# Fitting a nanobody to a polar site on a Bacillales protein

A polar protein surface is difficult to bind because its groups already interact well with water, and a binder must compensate for the hydrogen bonds it displaces. The C2185-like N-terminal domain-containing protein from Bacillales posed this problem, with a site of loops and helices where amides, hydroxyls and charges lay among scattered hydrophobic side chains.

Target sequence: MSKYRCIIWGTGIDYDTHINLIKYQELIGDIEIVGVTSNQAIYQKVDQIPFISKQDLRNIEFDLLIVASRKFFLEIQKEAVSLGMDHENVVNIKIFSLPNFNIDKYMHIQKSKISIFSNNCWGGLNL

Starting nanobody (VHH): QVQLQESGGGSVQAGGSLKLSCAASGRLDEDLAMGWFRQAPGQDREFVATILWNGLANYADSVKGRFTISRDNAKNTGYLQMNSLKPEDTAVYYCAAYYADLSPAVENVKYWGQGTQVTVSS

Computed backbone of the complex, before any changes:
């Protein structure tokens, strides 16, 4: 079973330049790409990946939102949180370019940083 | 610093076709979508079509199946092929460029063209 079910938000240049890195994570079993979404109303498959509207995100089971925007990461993160995502489960697509990247290690460090600066134990869904 | 220049507007009878062009004065950032908006007399500007640098495109429902957007990234030029034109398509057509990360809304447009008139008579 894949460790992280992921939705990618954004289908522009940041998606195109990083998608093969994410597909490698899928190949090695660390990630499953469940869908793509966007602020563009592009209702068609992208690289055989289903398009999921922003409004439907809360109806889809997934673990991680990958934001494919170098310029608007914070704005898209804030929008995703307003749609019910936990802040800690929203990541910038550029992390997949890190040397020796491992999603489990990255997410462990990320949760540690959030725990230090926040006492919010449960902001999203408990599964 | 980038200027957008539309061309190809004009008058046609209903059922006719026109092809609009939008030439950018310099290279557009690859994270910019190119799009078209239109404004009929007494109306707000409305979204018509957009195309990302990688060819992904979207259309307003009112033009789907009749209009086709394309772009030539090497020429910094976008195109809107308008077929089966109706009197309701009469408007000033504006080329636009905006960050593809954002919704295709007037407030998000970074560069506007000056507009080209399209008139469709019965």
């Amino acid at each position: 079973m894949s460790k992280y079910r992921c939705i990618i938000w954004g289908t522009g240049i940041d998606y195109d330049t990083h998608i093969n890195l994410i597909k490698y994570q899928e190949l090695i079993g660390d990630i499953e790409i469940v869908g793509v979404t966007s602020n563009q109303a592009i209702y068609q498959k992208v690289d055989q990946i289903p398009f999921i509207s922003k409004q439907d995100l809360r109806n889809i089971e997934f673990d991680l939102l990958i934001v494919a925007s170098r310029k608007f990461f914070l704005e898209i993160q804030k929008e995703a949180v307003s749609l019910g995502m936990d802040h800690e489960n929203v990541v910038n697509i550029k992390i997949f370019s890190l040397p020796n990247f491992n999603i489990d290690k990255y997410m462990h460090i990320q949760k540690s940083k959030i725990s230090i600066f926040s006492n919010n134990c449960w902001g999203g869904l408990n599964l | 610093q980038v200027q957008l220049q539309e061309s190809g507007g004009g008058s046609v009878q209903a059922g006719g076709s026109l092809k609009l062009s939008c030439a950018a004065s310099g290279r557009l950032d690859e994270d910019l979508a190119m799009g078209w908006f239109r404004q009929a007399p007494g109306q707000d500007r409305e979204f018509v079509a957009t195309i990302l640098w990688n060819g992904l495109a979207n259309y307003a429902d009112s033009v789907k199946g009749r209009f086709t957007i394309s772009r030539d990234n090497a020429k910094n030029t976008g195109y809107l092929q308008m077929n089966s034109l109706k009197p309701e398509d009469t408007a000033v057509y504006y080329c636009a460029a905006y960050y593809a990360d954002l919704s295709p809304a007037v407030e998000n447009v970074k560069y506007w063209g000056q507009g080209t008139q399209v008139t469709v008579s019965s």

Residues are numbered sequentially along each chain, not by an antibody scheme. All structures and binding effects were computed predictions, not measurements.

In the starting design, the nanobody's first binding loop, CDR1, reached target I13, R70 and K71. CDR2 lay against the target around T11–D16 and A41–V46, while CDR3 met target N39, Q40, S69, K71 and F72.

## 1. A100L and P104W

With A100L and P104W in CDR3, predicted affinity fell far below that of the starting design. Binder A100 had hydrogen-bonded to target Q40 through its backbone, and P104 had grazed target N39 and Q40. The larger side chains may have crowded this region, but the variant could not be placed reliably, and both edits were dropped.

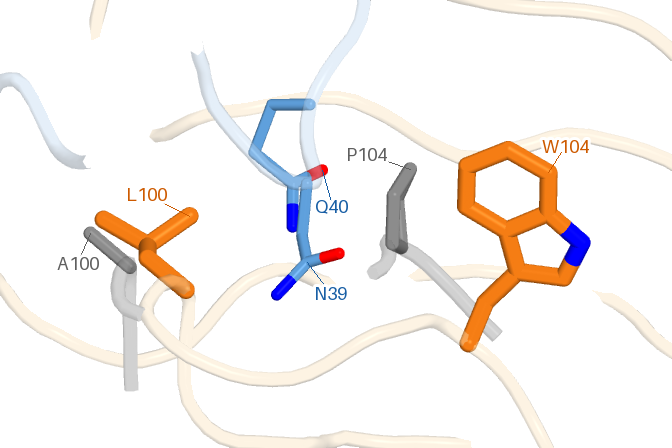
A100L and P104W near target N39 and Q40, with old side chains gray, new ones orange and target residues blue. Dashes in these pictures mark polar contacts in a single prediction; the text goes by what most predictions agree on, which may be fewer bonds.

## 2. D31L and Y98K

Combining D31L with Y98K was predicted to impair binding severely. Binder D31 had formed salt bridges with target R70 and K71, which leucine cannot do, and Y98 had hydrogen-bonded to target Q40. No dependable model of the complex emerged, and neither edit could be singled out. The starting design remained the best so far.

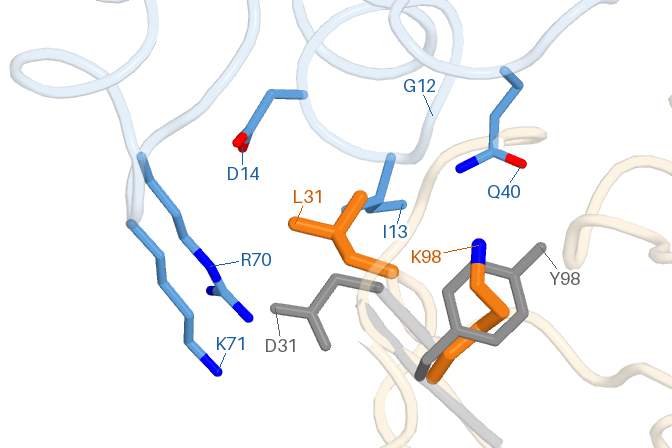
D31L and Y98K laid onto the earlier pose, near target Q40, R70 and K71.

## 3. T50H and S103T

The variant carrying T50H and S103T was expected to be a weaker binder and was set aside. Binder H50 hydrogen-bonded to target Q40, which threonine had only brushed, but binder Y98 lost its hold there, suggesting competition for the same amide. Binder T103 made only slight contact with target N39 and K54.

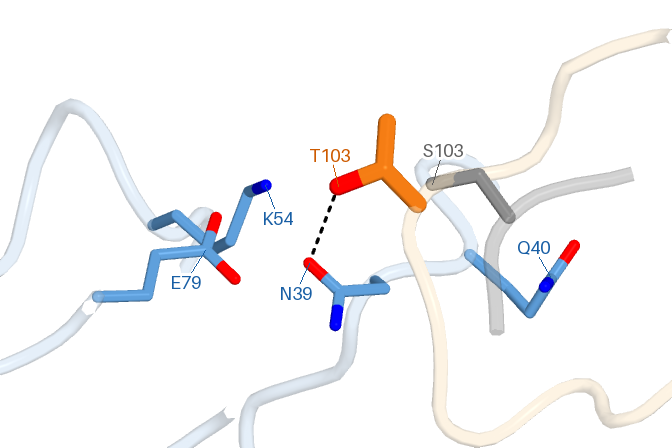
S103T beside target N39, Q40, K54 and E79.

## 4. A57Y and S103G

Together, A57Y and S103G increased predicted affinity, giving a new best design so far. Where alanine had scarcely reached the target, binder Y57 rested against target Q44 and formed a backbone hydrogen bond to it. Binder G103, like serine, remained marginal. Elsewhere, binder L52 gained contact with target Q40, while N54 released target D16 and Y99 released target K71. A broad ring lying against glutamine could explain the gain, although glycine's flexibility may also have contributed.

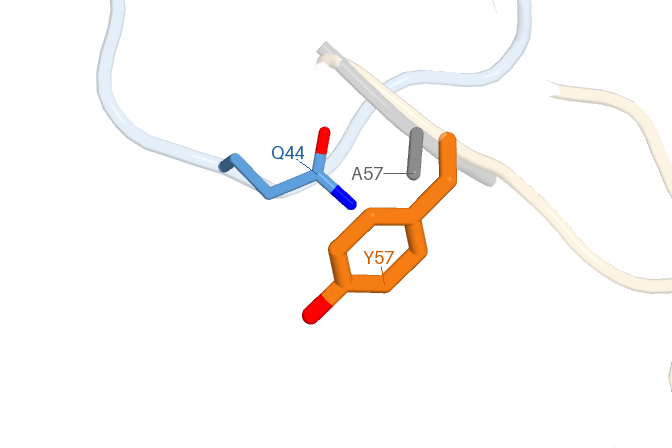
A57Y beside target Q44.

## 5. Y99F

Y99F left predicted affinity essentially unchanged and was not retained. Either ring leaned against target F72, so the tyrosine hydroxyl appeared dispensable in this design.

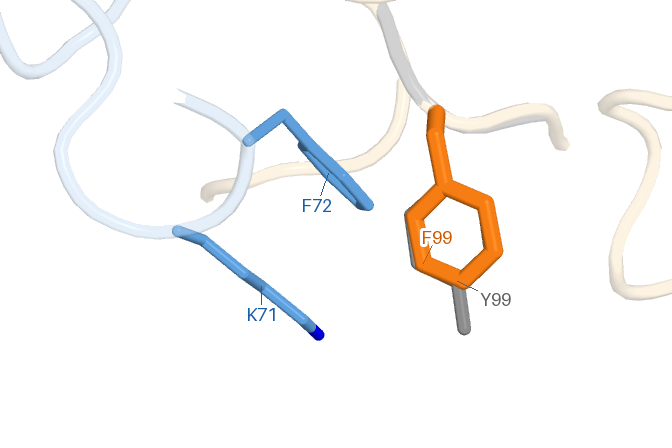
Y99F with target K71 and F72.

## 6. L52P and L56Y

The CDR2 edits L52P and L56Y were expected to hurt binding and were discarded. Proline gave up leucine's contact with target Q40, and binder position 56 shifted from target Q44 to I42 and V46. Binder W53 also left target I13 and D16, and Y57 lost its backbone bond to target Q44. Such widespread losses suggested a reshaped loop, perhaps because proline restricts the backbone.

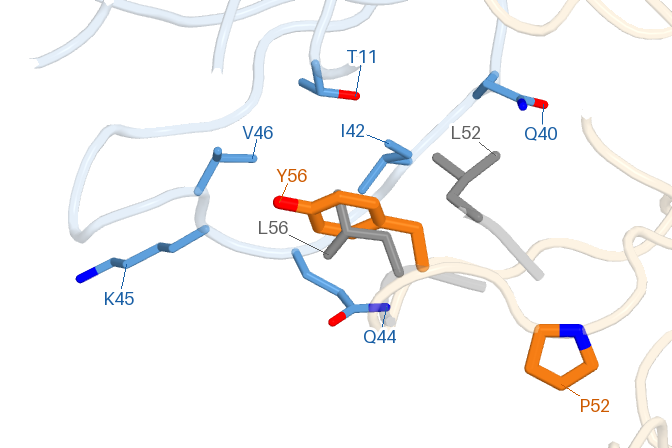
L56Y and L52P with target Q40, I42, Q44 and V46.

## 7. L56H and L102A

After L56H and L102A, predicted affinity decreased sharply, so neither was kept. Binder position 56 moved from target Q44 to Y43, while A102 still met target F72, with less hydrocarbon to offer than leucine. Some contacts appeared elsewhere, but the losses included the bond from binder N54 to the target T11 backbone. Either poorer hydrophobic burial or a disturbed CDR2 could have been responsible.

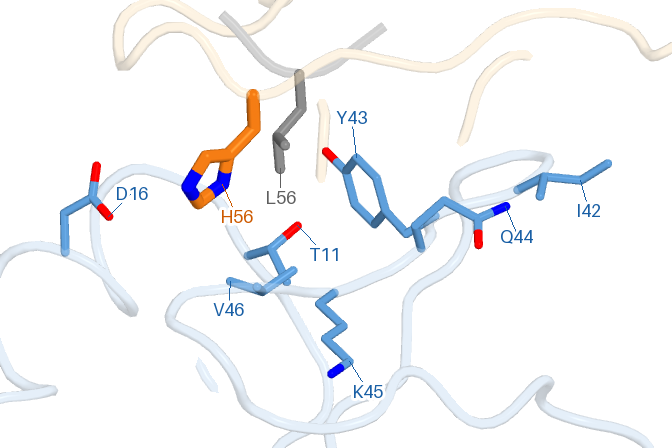
L56H near target I42, Y43, Q44 and V46.

## 8. Y57Q and D101M

Y57Q with D101M was predicted to impair binding and was not carried forward. Binder Q57 lost the tyrosine's contacts with target Q44. Binder M101 kept the backbone bond to target N39 and spread across target W9, G10, S69, F72 and I76, but lacked aspartate's hydrogen bond to S69. The added nonpolar contact apparently failed to offset the variant's losses.

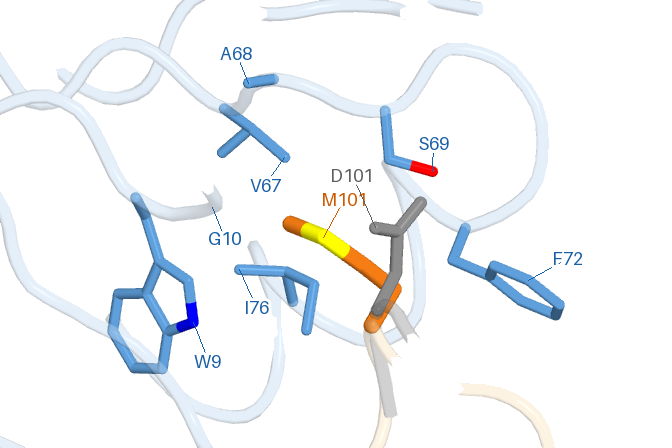
D101M among target W9, G10, S69, F72 and I76.

## 9. N58Y

N58Y alone was expected to give a much weaker binder, and asparagine stayed. Tyrosine preserved the hydrogen bond to the target A41 backbone and also reached target I42 and Q44. However, binder N54 lost its bond to target T11, as did binder Y57 to target Q44. The bulky ring seemed to win its contacts by displacing its neighbours.

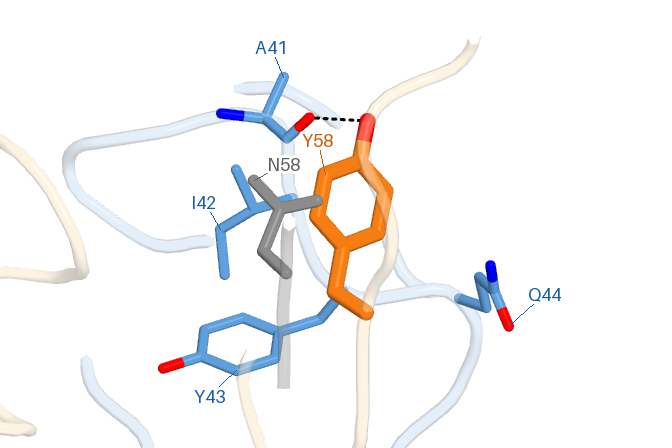
N58Y alongside target A41, I42, Y43 and Q44.

## 10. L52H

L52H decreased predicted affinity and was rejected. Leucine had sat against target Q40, whereas histidine hardly met it, and binder N58 lost its bond to the target A41 backbone. A flat, polar ring probably filled this space less well than a branched aliphatic group.

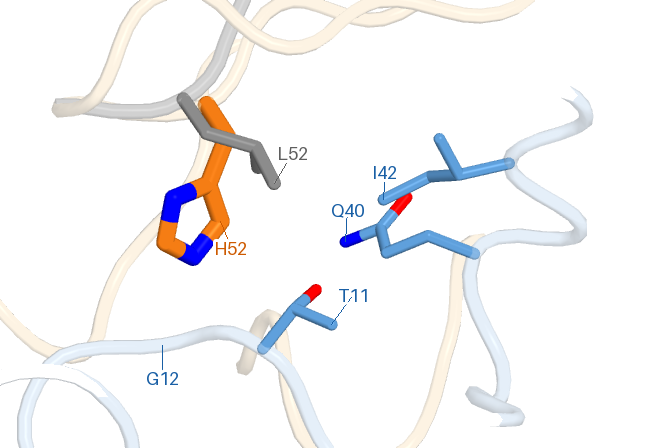
L52H near target T11, G12, Q40 and I42.

## 11. Y98Q

Y98Q was predicted to improve binding and joined the best design so far. Local contacts did not explain this: glutamine only skimmed target Q40, to which tyrosine had hydrogen-bonded, and binder L52, N58 and A100 also lost interactions with target Q40 or A41. In exchange, binder N54 regained its bond to target D16, and L56 settled against target T11 and V46. Removing the ring may have let CDR2 seat more favorably.

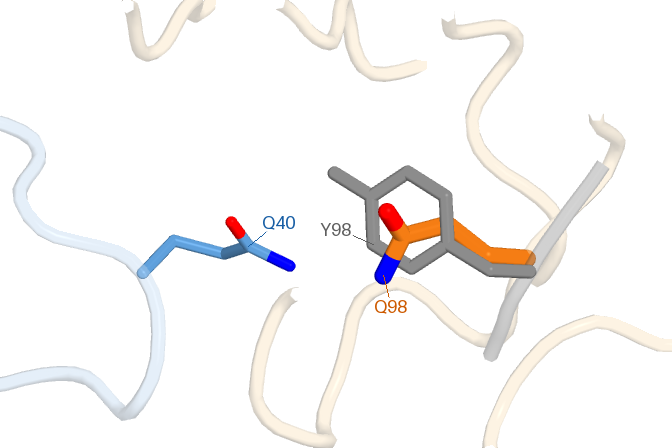
Y98Q beside target Q40.

## 12. G103D and A105I

G103D and A105I were together expected to help, and both entered the best design so far. Unlike glycine, binder D103 lay firmly against target N39 and formed a salt bridge with target K54, despite the nearby negative charge of target E79. Binder P104 also closed onto target Q40. The charge pair was the likeliest source of the gain, since binder I105, like alanine, had no consistent target contact, but an indirect role remained possible.

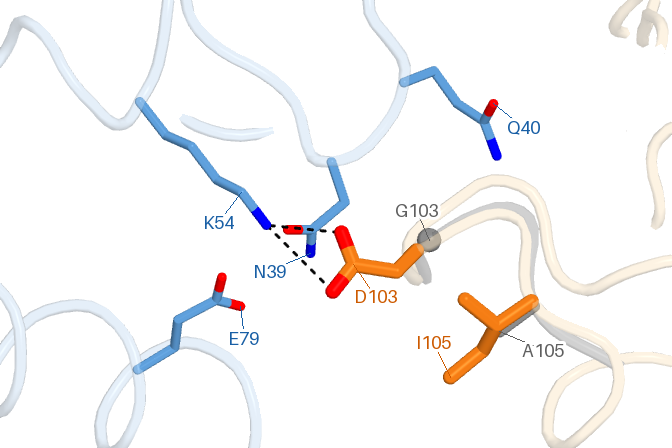
G103D and A105I with target N39, Q40, K54 and E79.

## 13. A100K and L102Y

Introducing A100K and L102Y caused a large decrease in predicted affinity, and both were abandoned. The original residues had each bonded to target Q40 through their backbones, with L102 also touching target F72. The variant's binding geometry was uncertain, but as in variant 1, this closely fitted stretch may have lacked room for larger side chains.

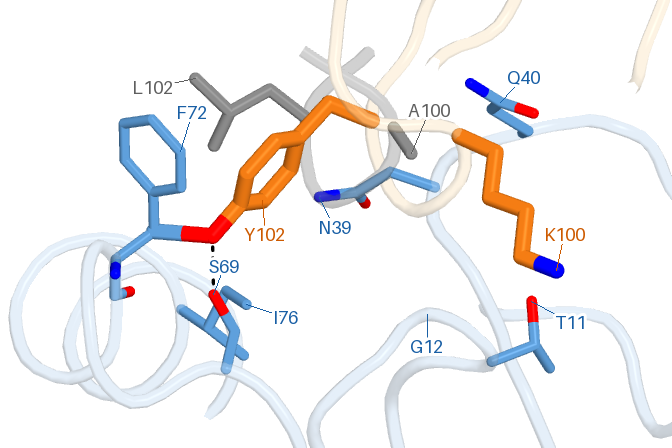
L102Y and A100K near target N39, Q40, S69 and F72.

## 14. D101T

D101T was expected to hurt binding greatly and was not adopted. Although close to the like charge of target D14, aspartate had hydrogen-bonded to target S69 and, through its backbone, to target N39. Threonine is branched near the backbone and may have been unable to reproduce this arrangement, though no trustworthy complex was available to confirm it.

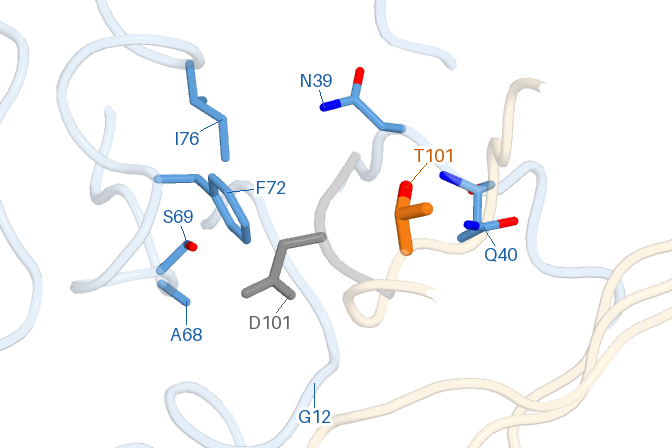
D101T laid onto the earlier pose, near target N39, A68, S69 and F72.

## 15. Q98N and Y99L

Q98N with Y99L was expected to make a far weaker binder, so the best design so far stood. The edits shortened a side chain at the fringe of target Q40 and removed the ring that had met target F72. Lost aromatic contact was a plausible cause, but the variant's placement was too uncertain to tell.

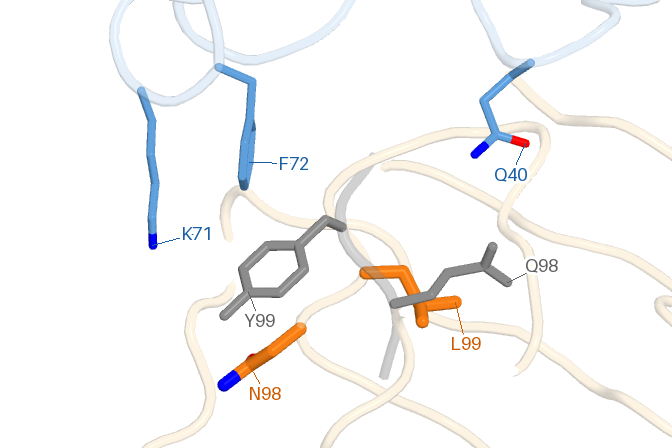
Y99L and Q98N laid onto the earlier pose, with target Q40, K71 and F72.

## 16. E30W and N58F

The pair E30W and N58F was predicted to impair binding strongly and was discarded. Binder E30 had rested on target I13, while N58 by now hydrogen-bonded to target Q40 and touched target A41. Phenylalanine offers bulk without a hydrogen-bonding group, and may have crowded the site as tyrosine seemed to. With no reliable bound arrangement, tryptophan could equally have been responsible.

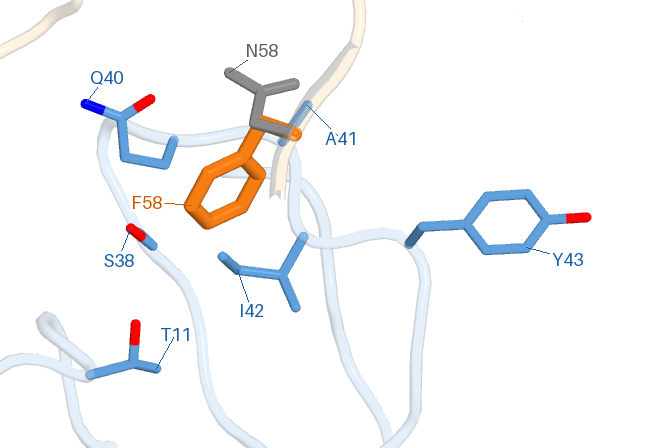
N58F laid onto the earlier pose, near target Q40, A41 and I42.

## 17. D101Q

With D101Q, predicted affinity dropped steeply, and aspartate was retained. Glutamine touched target S69 and F72 but lost the hydrogen bonds to target S69 and N39. Taken with the methionine and threonine variants, this suggested that the position needed aspartate's particular reach or charge, beyond polarity alone.

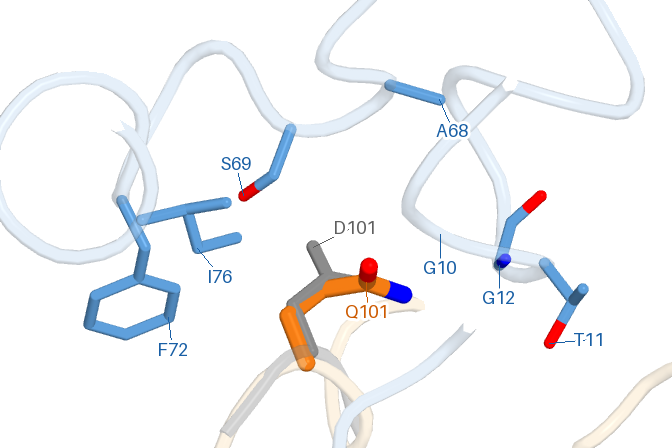
D101Q among target G10, A68, S69, F72 and I76.

## 18. Q98R and Y99F

Q98R combined with Y99F was expected to hurt binding badly, and neither edit was kept. Binder F99 preserved the contact with target F72. Binder R98 gained a hydrogen bond to target Q40, but binder N58 and L102 lost theirs. Because Y99F alone had been neutral in an earlier design, arginine was the likelier cause, perhaps by drawing Q40 away from its other partners.

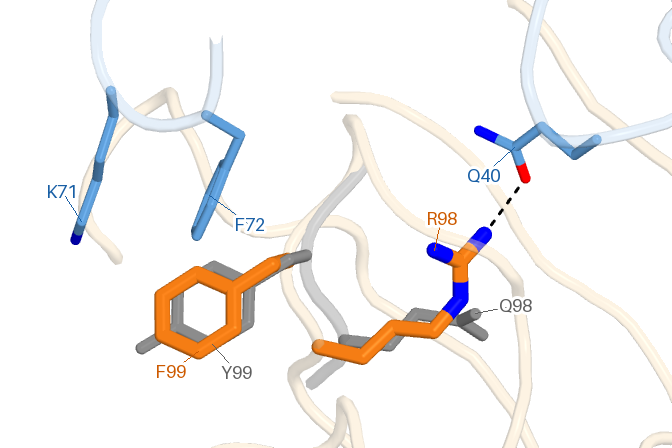
Y99F and Q98R with target Q40, K71 and F72.

## The final design and what the target wants

The best design overall was variant 12, which was expected to be a much stronger binder than the start. It carried A57Y, Y98Q, S103D (by way of glycine) and A105I.

Final sequence: QVQLQESGGGSVQAGGSLKLSCAASGRLDEDLAMGWFRQAPGQDREFVATILWNGLYNYADSVKGRFTISRDNAKNTGYLQMNSLKPEDTAVYYCAAQYADLDPIVENVKYWGQGTQVTVSS

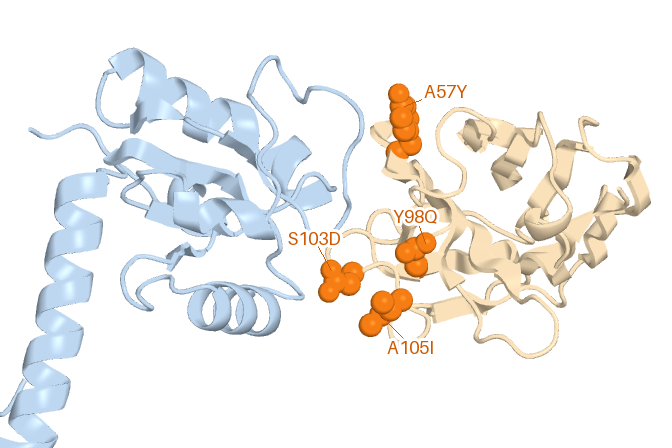
The final complex, with the target pale blue, the binder pale orange and side chains that differ from the start as orange spheres.

In CDR3, the predictions favored backbone hydrogen bonds from binder positions 100–102 to target N39 and Q40, with aspartate at 101 facing target S69 and glutamine in place of tyrosine at 98. Paired edits gave more tentative support to a small residue at 100, an aromatic ring at 99 and leucine at 102 against target F72, and an acid at 103 opposite target K54.

In CDR2, they favored leucine at 52 and a compact asparagine at 58, probably with tyrosine at 57 against target Q44 and leucine at 56 beside target I42 and V46. Binder W53 and N54, never edited, covered target T11, I13 and D16, while in CDR1, E30 met target I13 and D31 paired with target K71.

The predictions argued against replacing binder D101, adding bulk at 58 and probably 100, or placing a long positive side chain at 98. More generally, they favored preserving the fit around the target's N39–Q44 loop, where a new contact often came at the expense of those made by neighbouring residues.